The target is the phosphohistidine phosphatase SixA from Candidatus Erwinia haradaeae.

Target sequence: MQIFLMRHGESISKYTNDFYRPLTSRGYFESRQIAQWLYSKKLIYVEKVLISPYIRAQQTFNAIQKEFLLPLKVNILWELIPGGLHSKIITYIQELEQDMAQSVMIISHLPLIRNLLDVLCPQTKNKIFSTSAVACIDLCSKPISSKIQWYISPQIIKQNRLNKDYANYETNNDPF

Starting minibinder sequence: MRTFKEYTIKLSNGEYITLIVDLPPGMDENSPEFKKFLKALAKQYRKFPKSDGSFYTEEELDKL

Structure prediction before any mutation:
């Protein structure tokens, strides 16, 4: 099963209620740009969509919905909030795989995304996960092992590249 | 036990999306807080907000 793990777009820096803190215009534009690029490269097929209830995650989904064929039936999970328990998301992902789902897109936040990656792909520890970025993860069910196939961000798109070495990226050897 | 509620919202392009909301235990779907959340979902799926809380048009977004 493929997992498309996406961090919400850039959001305004000061807001009274974080739950409702919205995307910036750049955050919206960059999310559309990522989606357009992934669609044009035929890198993404999404069967299931899981989204944080936080408004910036919902806005991110709405931005990408215009750029390729996404499911018009989506799940909103409170487990995907910034402080959510990553173990509950892992259980949900395993249930989807048992139900023979081929792919899932998850739109969420840091630190939850980092906590998920630390379990699924421990070799990626301390790697940056940018706003509007998407990682493709192949989940193997027996035993559970996961591999990052690629990672894309707004900065990487400017270079017209796909980062296949996200787990092995070193700042000294890569202009990204 | 998880409770699921389905909500249908009109997208900005005129299509409809179904949101399956997985209600956390003890959340009252009739509460003012939950109704505020649903109104915010509907609003954002119809339009895209600017940094000041106003909305971008499709034309304005295409210029970014």
């Amino acid at each position: 099963m493929q997992i498309f793990l996406m961090r919400h777009g850039e959001s305004i820096s000061k807001y009274t209620n974080d739950f409702y803190r919205p995307l910036t215009s750049r955050g919206y534009f960059e999310s559309r740009q990522i989606a357009q690029w992934l669609y044009s490269k035929k890198l993404i097929y999404v069967e299931k969509v899981l989204i944080s209830p936080y408004i910036r995650a919902q806005q991110t989904f709405n931005a990408i919905q215009k750029e390729f064929l996404l499911p018009l039936k989506v799940n909103i999970l409170w487990e995907l909030i910034p402080g959510g328990l990553h173990s509950k998301i892992i259980t949900y992902i395993q249930e989807l795989e048992q139900d023979m789902a081929q792919s899932v897109m998850i739109i969420s936040h840091l630190p939850l995304i980092r906590n998920l990656l630390d379990v699924l792909c421990p070799q990626t520890k301390n790697k940056i996960f940018s706003t509007s970025a998407v990682a493709c993860i192949d989940l193997c069910s027996k035993p559970i092992s996961s591999k990052i196939q690629w990672y894309i961000s707004p900065q990487i798109i400017k270079q017209n590249r796909l980062n296949k070495d996200y787990a092995n990226y070193e700042t000294n050897n890569d202009p990204f | 036990m998880r409770t699921f509620k389905e909500y249908t919202i009109k997208l900005s392009n005129g299509e409809y999306i179904t949101l399956i909301v997985d209600l956390p235990p003890g959340m009252d779907e009739n509460s003012p807080e939950f109704k505020k959340f649903l109104k915010a979902l509907a609003k954002q799926y119809r339009k895209f907000p600017k940094s000041d809380g106003s909305f971008y048009t499709e034309e304005e977004l295409d210029k970014l």

Every structure and outcome below is a computed prediction, and none has been measured in the lab.

## Round 1: L19Q

One would expect the L19Q variant to bind more weakly than the parent, here the starting design. L19, on the binder's second strand, lies against the target's I76. Glutamine keeps that contact and also reaches the target's V74, but a polar amide is probably a poor partner for two hydrocarbon side chains. The parent stays.

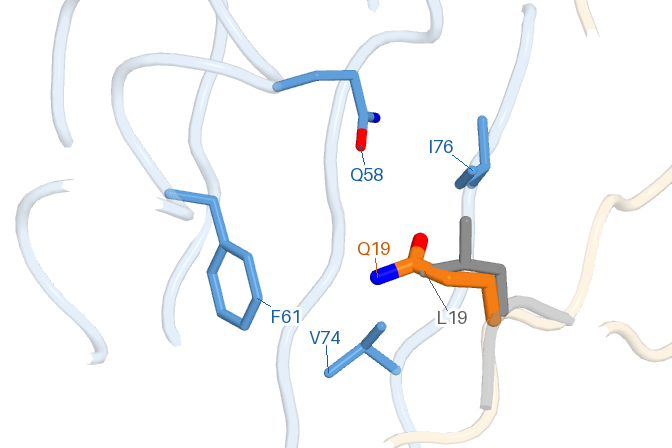
L19Q near the target's Q58, F61, V74 and I76, with the old side chain gray, the new one orange and target residues blue. Here and below, any dashes link polar atoms that lie close in one sampled model; some don't hold up in repeat predictions, and the text doesn't count them.

## Round 2: K36E

The predicted effect of K36E on target engagement is about neutral. K36, in the binder's first helix, rests on the target's Y20, while glutamate only grazes it. In this parent, neither the lighter contact nor the reversed charge seems to matter much, and the substitution is not kept.

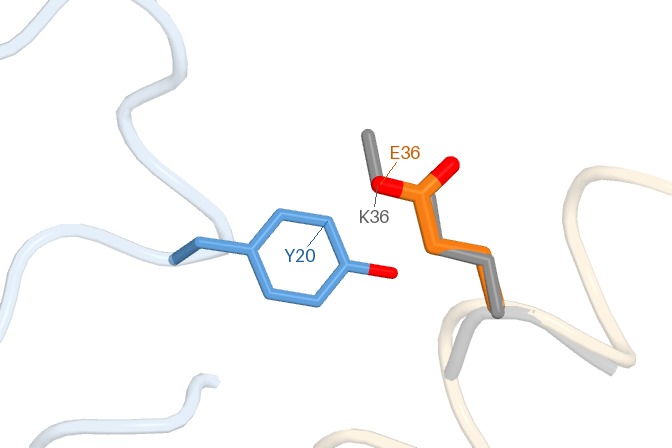
K36E beside the target's Y20.

## Round 3: F37L, L61Y and L64H

Together, F37L, L61Y and L64H are predicted to reduce affinity. In the binder's first helix, F37 touches the target's F19, P53 and W78, and its backbone hydrogen-bonds to the target's Y20. Leucine retains only F19 and W78, although the binder's L41 picks up P53. Binder positions 61 and 64 make no lasting contact before or after, so the lost aromatic ring is the likeliest cause, though it is not tested alone. All three are dropped.

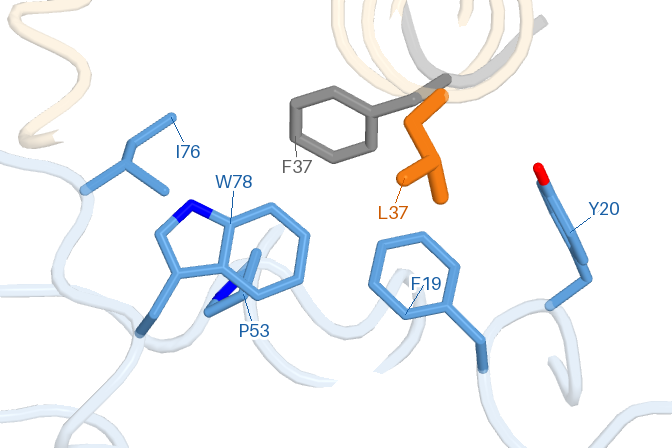
F37L among the target's F19, Y20, P53, I76 and W78.

## Round 4: E58Y

The E58Y variant is expected to associate with the target about as readily as the parent. Position 58 lies in the binder's second helix, where neither glutamate nor tyrosine holds a contact with the target, which probably explains the indifference. The parent is unchanged.

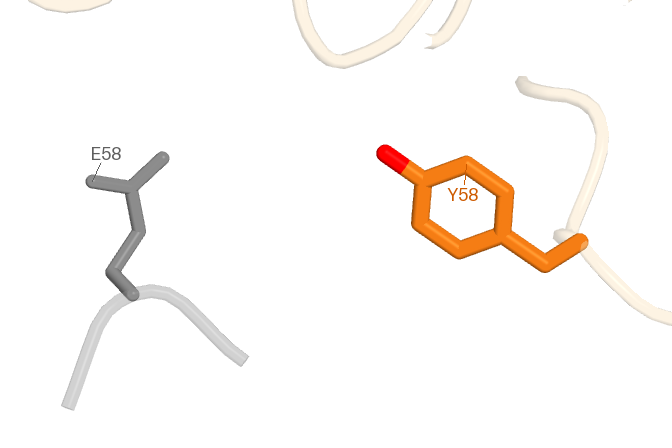
E58Y with the old binder laid onto the new pose and no target residue near enough to draw.

## Round 5: E6D, A40M and Y45R

Under E6D, A40M and Y45R, the interface is predicted to weaken. On the binder's first strand, the shorter aspartate loses E6's salt bridge to the target's K73. In the first helix, M40 keeps alanine's contact with the target's Y20 but gives up I55. R45 still hydrogen-bonds to the target's Q58 and touches F61, as tyrosine does, but trades N62 for V74. The binder's T18 also loses a backbone hydrogen bond to the target's L72. These losses cannot be separated, and the set is discarded.

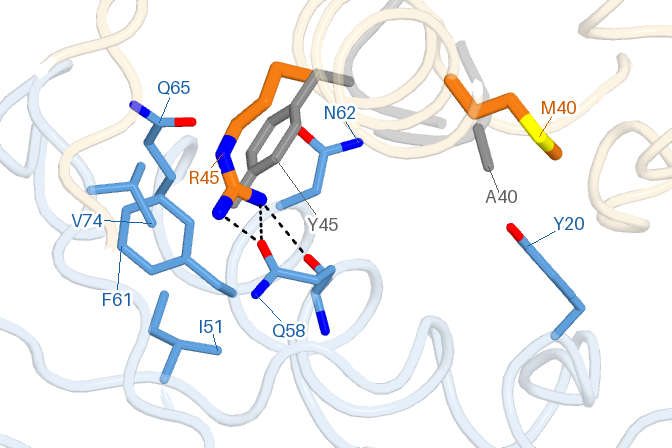
Y45R and A40M with the target's Y20, Q58, F61, N62 and V74.

## Round 6: A40G, P49V and D62E

The mutant carrying A40G, P49V and D62E is predicted to bind far more weakly. Without alanine's methyl group, binder position 40 loses the target's Y20 and I55. V49, in a binder loop, gains a contact with the target's K66, while binder position 62 stays out of contact. Glycine may destabilize the helix, and replacing proline may loosen the loop, but neither is tested separately. The parent stands.

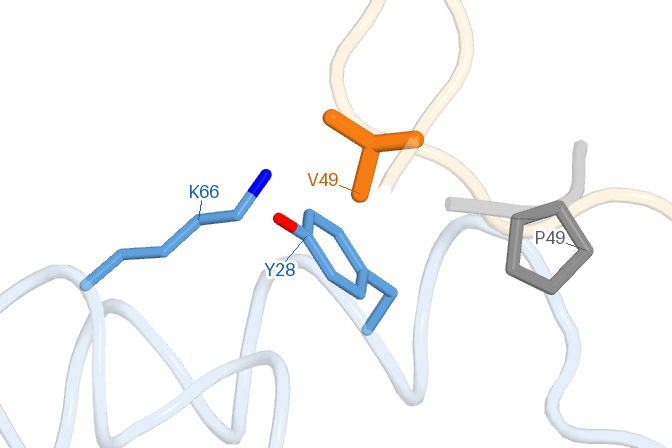
P49V near the target's Y28 and K66, with the old binder laid onto the new pose.

## Round 7: I17Y

One would expect I17Y to bind less tightly than the parent. Like isoleucine, tyrosine on the binder's second strand touches the target's F61 and L72, and it adds a hydrogen bond to Q65. Elsewhere, however, the binder's V21 loses the target's W78, and the binder's Y45 loses the target's N62. The larger ring may displace its neighbors at a cost the new bond cannot repay. I17 is retained.

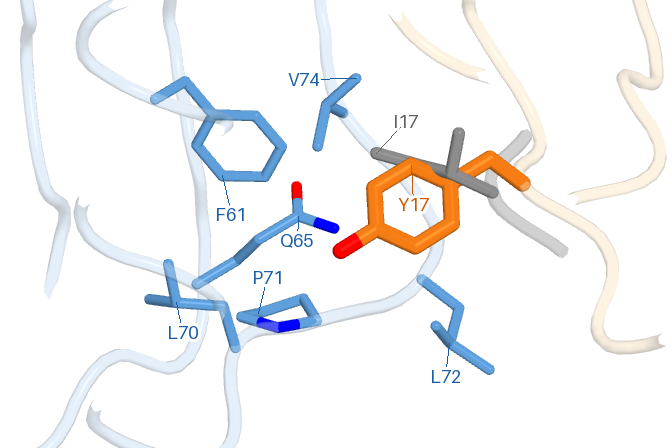
I17Y among the target's F61, Q65, L72 and V74.

## Round 8: E33D

With E33D, predicted target engagement is comparable to the parent's. Both acids, in the binder's first helix, only brush the target's Y20. Shortening such a peripheral side chain while preserving its charge apparently changes little, and the substitution is set aside.

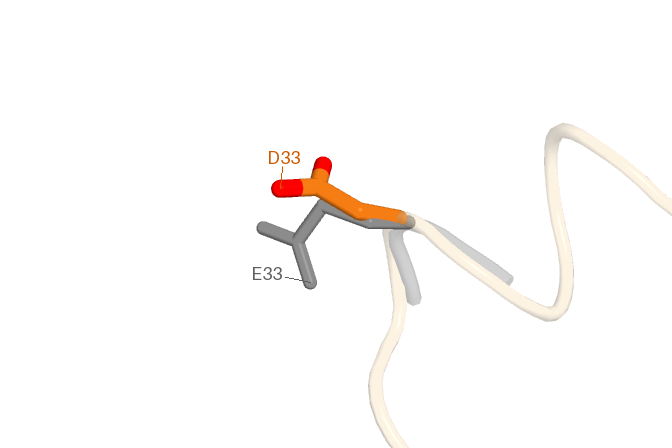
E33D, with no target residue close enough to be shown.

## Round 9: Q44L

Q44L is predicted to enhance affinity. Q44, in the binder's first helix, leans on the target's Q59 and makes a backbone hydrogen bond to N62. Leucine preserves both and adds the target's Q58, while the binder's F37 gains the target's I76. The neighboring target residues are polar, but their side chains have hydrocarbon stems that leucine can plausibly cover well. This variant becomes the parent.

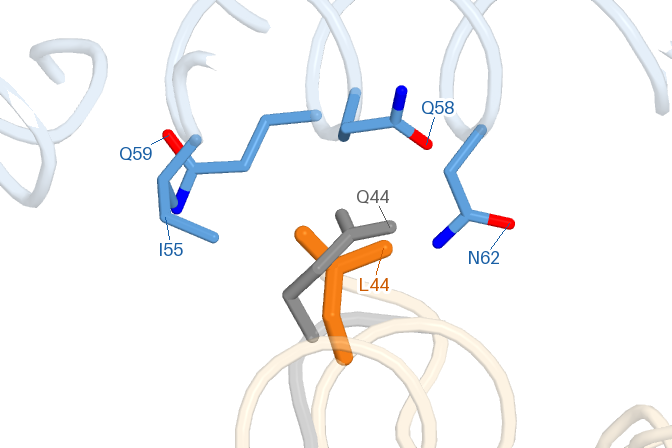
Q44L against the target's I55, Q58, Q59 and N62.

## Round 10: I17W, T18Y and Y45N

The variant with I17W, T18Y and Y45N is expected to associate far less readily than the parent. W17 keeps the target's F61 but loses L72. Y18 still touches the target's K73, but lacks T18's backbone hydrogen bonds to L72 and V74, which help pair the binder's strand with the target's. N45 gives up tyrosine's hydrogen bond to the target's Q58 and its contact with F61, and hardly reaches N62. Strand and helix both lose contacts, so no single substitution can be blamed. None is kept.

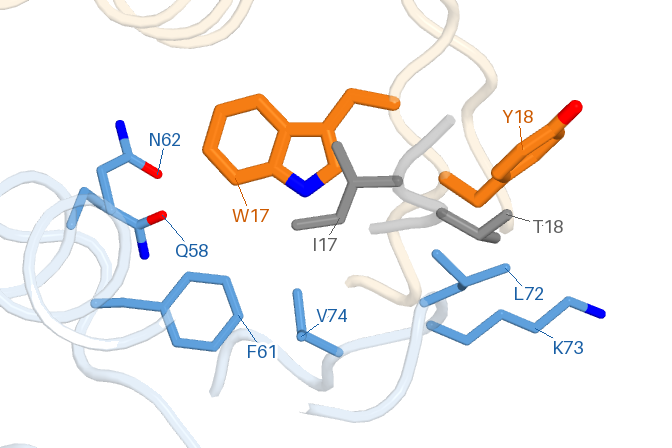
I17W and T18Y near the target's F61, L72, K73 and V74.

## Round 11: V21E

Under V21E, the modelled interface becomes much weaker. V21, on the binder's second strand, sits against the target's I76 and W78. Glutamate still touches I76 and forms a hydrogen bond to W78, but that bond probably cannot offset the cost of taking a charge out of water and into a hydrophobic patch. The substitution is rejected.

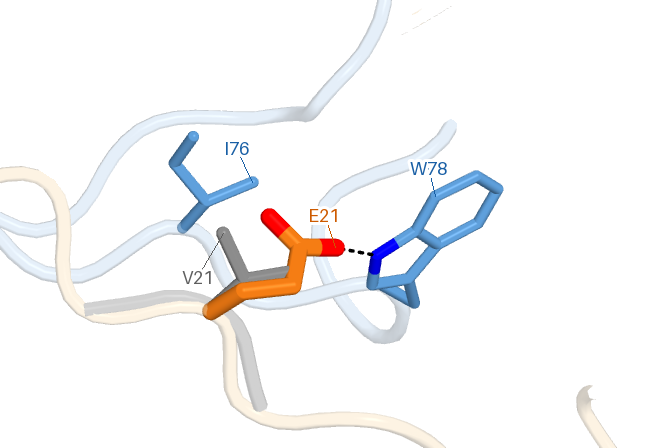
V21E beside the target's I76 and W78.

## Round 12: L11Q, Y16M and V21L

The L11Q, Y16M and V21L mutant shows enhanced predicted binding. On the binder's first strand, L11 only skims the target's Q65 and L72, whereas Q11 hydrogen-bonds to Q65. M16, like the tyrosine before it, scarcely meets the target's L72. L21 keeps valine's contacts with the target's I76 and W78, and the binder's nearby L23 now reaches W78 too. An amide partner for Q65 and a larger hydrophobe at position 21 are both plausible gains, but the credit belongs to the set. All three enter the new parent.

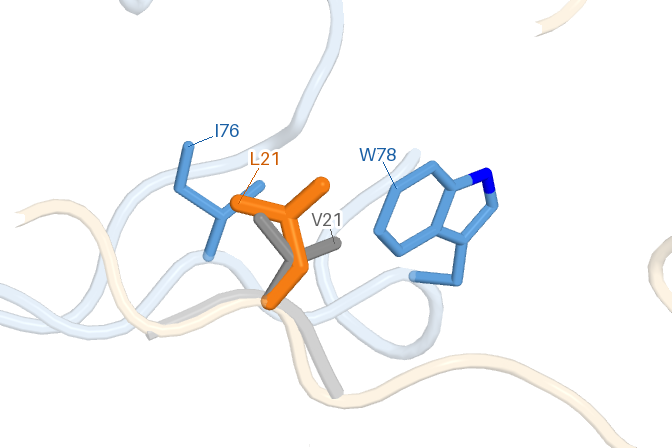
V21L beside the target's I76 and W78.

## Round 13: K36E

On this parent, one would expect K36E to tighten binding. Glutamate now rests on the target's Y20, as lysine does, and the binder shifts its pose. The binder's A40 gains the target's I55, and its Y45 gains a hydrogen bond to the backbone of the target's Q58. Meanwhile, the target's K73 loses its salt bridge to the binder's E6 and its contact with T18, and the binder's I17 leaves the target's L72.

The same substitution is neutral in round 2, so the benefit seems to depend on the surrounding sequence, perhaps through better seating of the helix. The contact at position 36 does not itself explain it. K36E is carried forward.

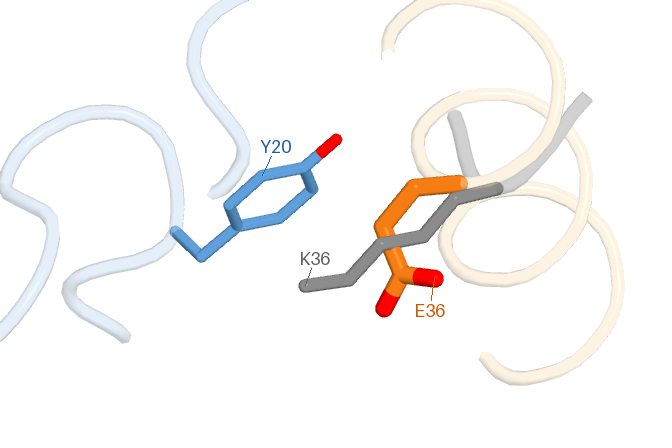
K36E next to the target's Y20.

## Round 14: L19Q, L41I and E58P

Predicted target engagement falls sharply with L19Q, L41I and E58P. Q19 keeps the target's I76, adds V74 and hydrogen-bonds to Q58. I41 touches the target's Q58 as leucine does, but the binder's A40 loses the target's I55 and its L44 loses the target's N62. P58 has no stable target contact, though proline could disturb the binder's second helix. L19Q is already unfavorable alone in round 1, but its share here is unknown. The parent remains.

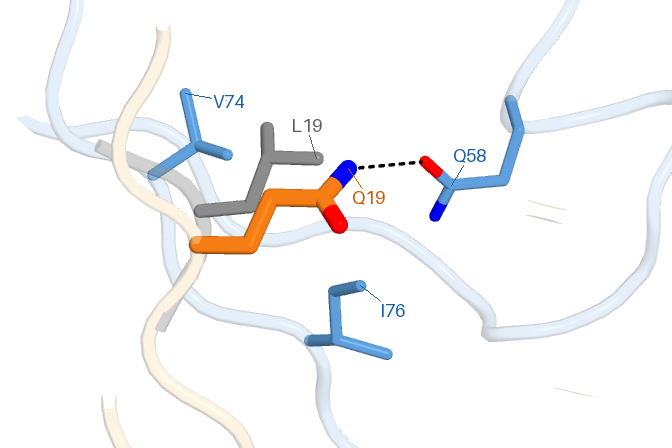
L19Q near the target's Q58, V74 and I76.

## Round 15: L41I

L41I alone is predicted to reduce affinity greatly. Either isomer, in the binder's first helix, touches the target's Q58. Yet two contacts gained in round 13 disappear: the binder's A40 with the target's I55, and the binder's Y45 with the backbone of the target's Q58. Isoleucine branches closer to the backbone and suits helices less well than leucine, so it may unseat this one. That could also account for much of round 14. L41 stays.

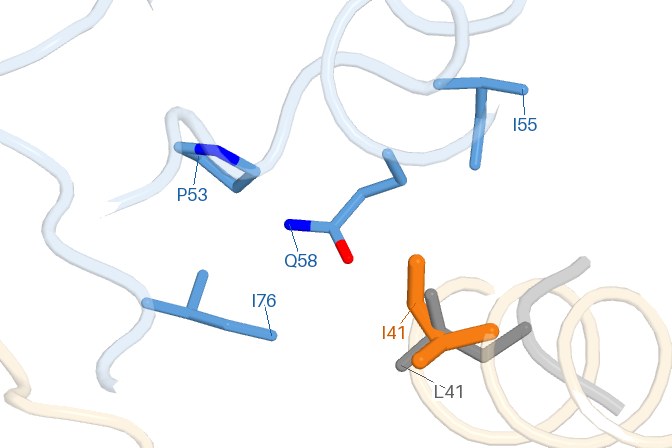
L41I among the target's P53, I55, Q58 and I76.

## Round 16: F34V

The F34V variant is expected to associate less readily than the parent. Both residues make only glancing contact with the target's W78, so the effect is probably indirect. Along the same binder helix, F37 loses its backbone hydrogen bond to the target's Y20, and L44 loses the target's Q59 and N62. Phenylalanine may help position this helix. The salt bridge from the binder's E6 to the target's K73 returns without rescuing the variant, which is dropped.

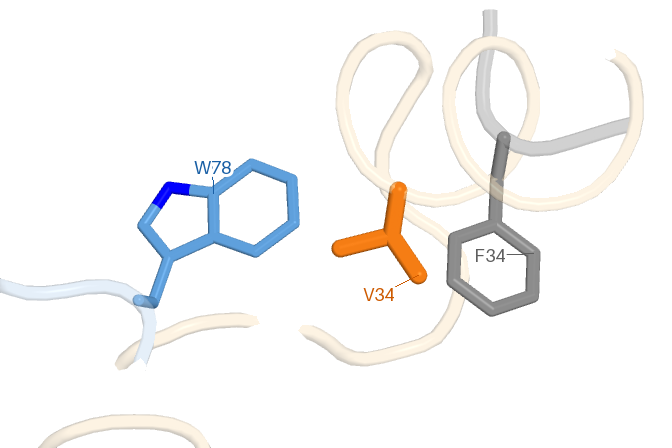
F34V near the target's W78.

## Round 17: I20Y, D22L and F37S

Under I20Y, D22L and F37S, the interface is predicted to become far weaker. The binder's Y20 keeps isoleucine's backbone hydrogen bonds to the target's V74 and I76 and its contact with K73, but loses N75. L22 retains aspartate's contacts and adds the target's Y92 and a backbone bond to W78. S37 loses the target's P53 and the backbone bond to the target's Y20, as leucine does in round 3. The pose shifts, and the binder's T18 loses its bond to the target's L72. Removing F37 is a plausible cause, though again not isolated. The set is not kept.

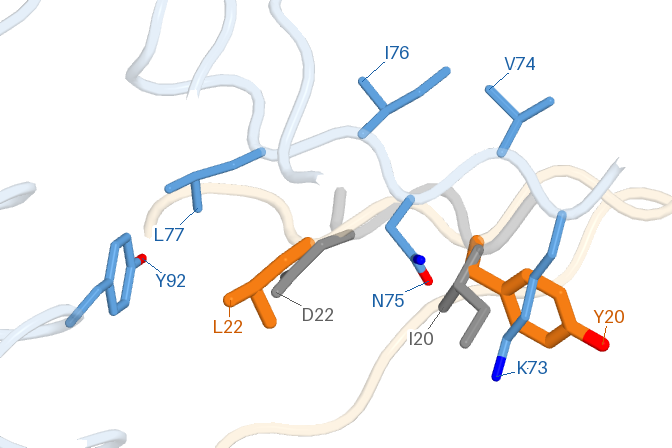
I20Y and D22L along the target's K73, V74, N75, I76, L77 and Y92.

## Round 18: S54R

Mutant S54R has diminished predicted binding. Neither serine nor arginine, in this binder loop, makes a persistent contact with the target. The pose nevertheless shifts: the binder's A40 loses the target's I55, while its F48 gains the target's Q65 and K66. The contacts do not reveal why this position moves the binder. The parent is retained.

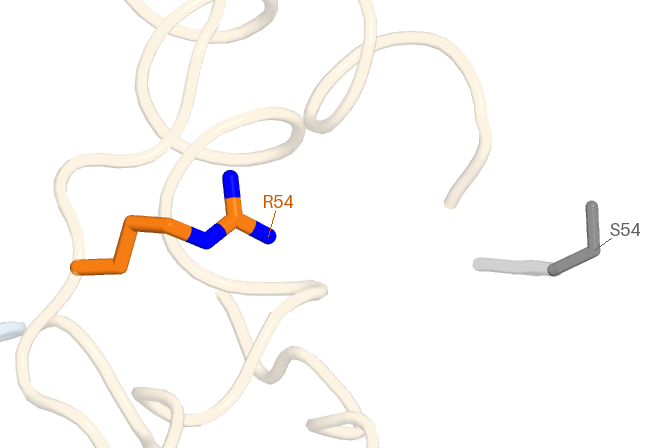
S54R with the old binder laid onto the new pose and no target residue within drawing range.

## The resulting design

The best design overall is the round 13 variant, which carries L11Q, Y16M, V21L, K36E and Q44L. It is predicted to bind far better than the starting design, and its interface is modelled with confidence.

Final sequence: MRTFKEYTIKQSNGEMITLILDLPPGMDENSPEFKEFLKALAKLYRKFPKSDGSFYTEEELDKL

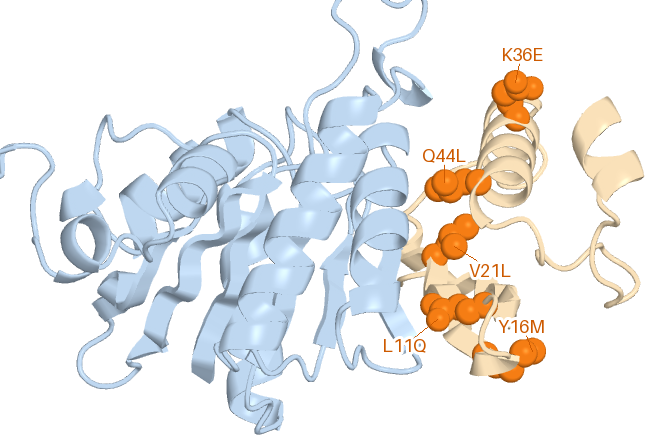
The whole final complex, with the target pale blue, the binder pale orange and side chains that differ from the start as orange spheres.

## What this target wants

The predictions favor a binder that pairs a strand with the target's L72 to I76, using backbone hydrogen bonds from binder positions 18, 20 and 22. That strand does best with aliphatic side chains at 17, 19 and 21, facing the target's V74, I76 and W78. The binder's L23, P24 and M27 cover W78 further.

In the binder's first helix, the predictions favor leucine at 41 and 44 against the target's Q58, and phenylalanine at 34, apparently for support. They also favor keeping F37 over the target's F19, P53 and W78, a small A40 against its Y20 and I55, and Y45 hydrogen-bonded to its Q58, although these three are only changed alongside other substitutions. Polar residues fit at the edges, where the binder's Q11 meets the target's Q65 and its R2 pairs with the target's E79. Glutamate at binder position 36 helps only in the later parent.

The predictions disfavor glutamine at binder position 19, a charge such as glutamate at 21, bulky aromatics at 17, isoleucine at 41 and arginine at 54. A new hydrogen bond is no guarantee of a gain: against this target, hydrophobic fit and a well-seated helix appear to count for more.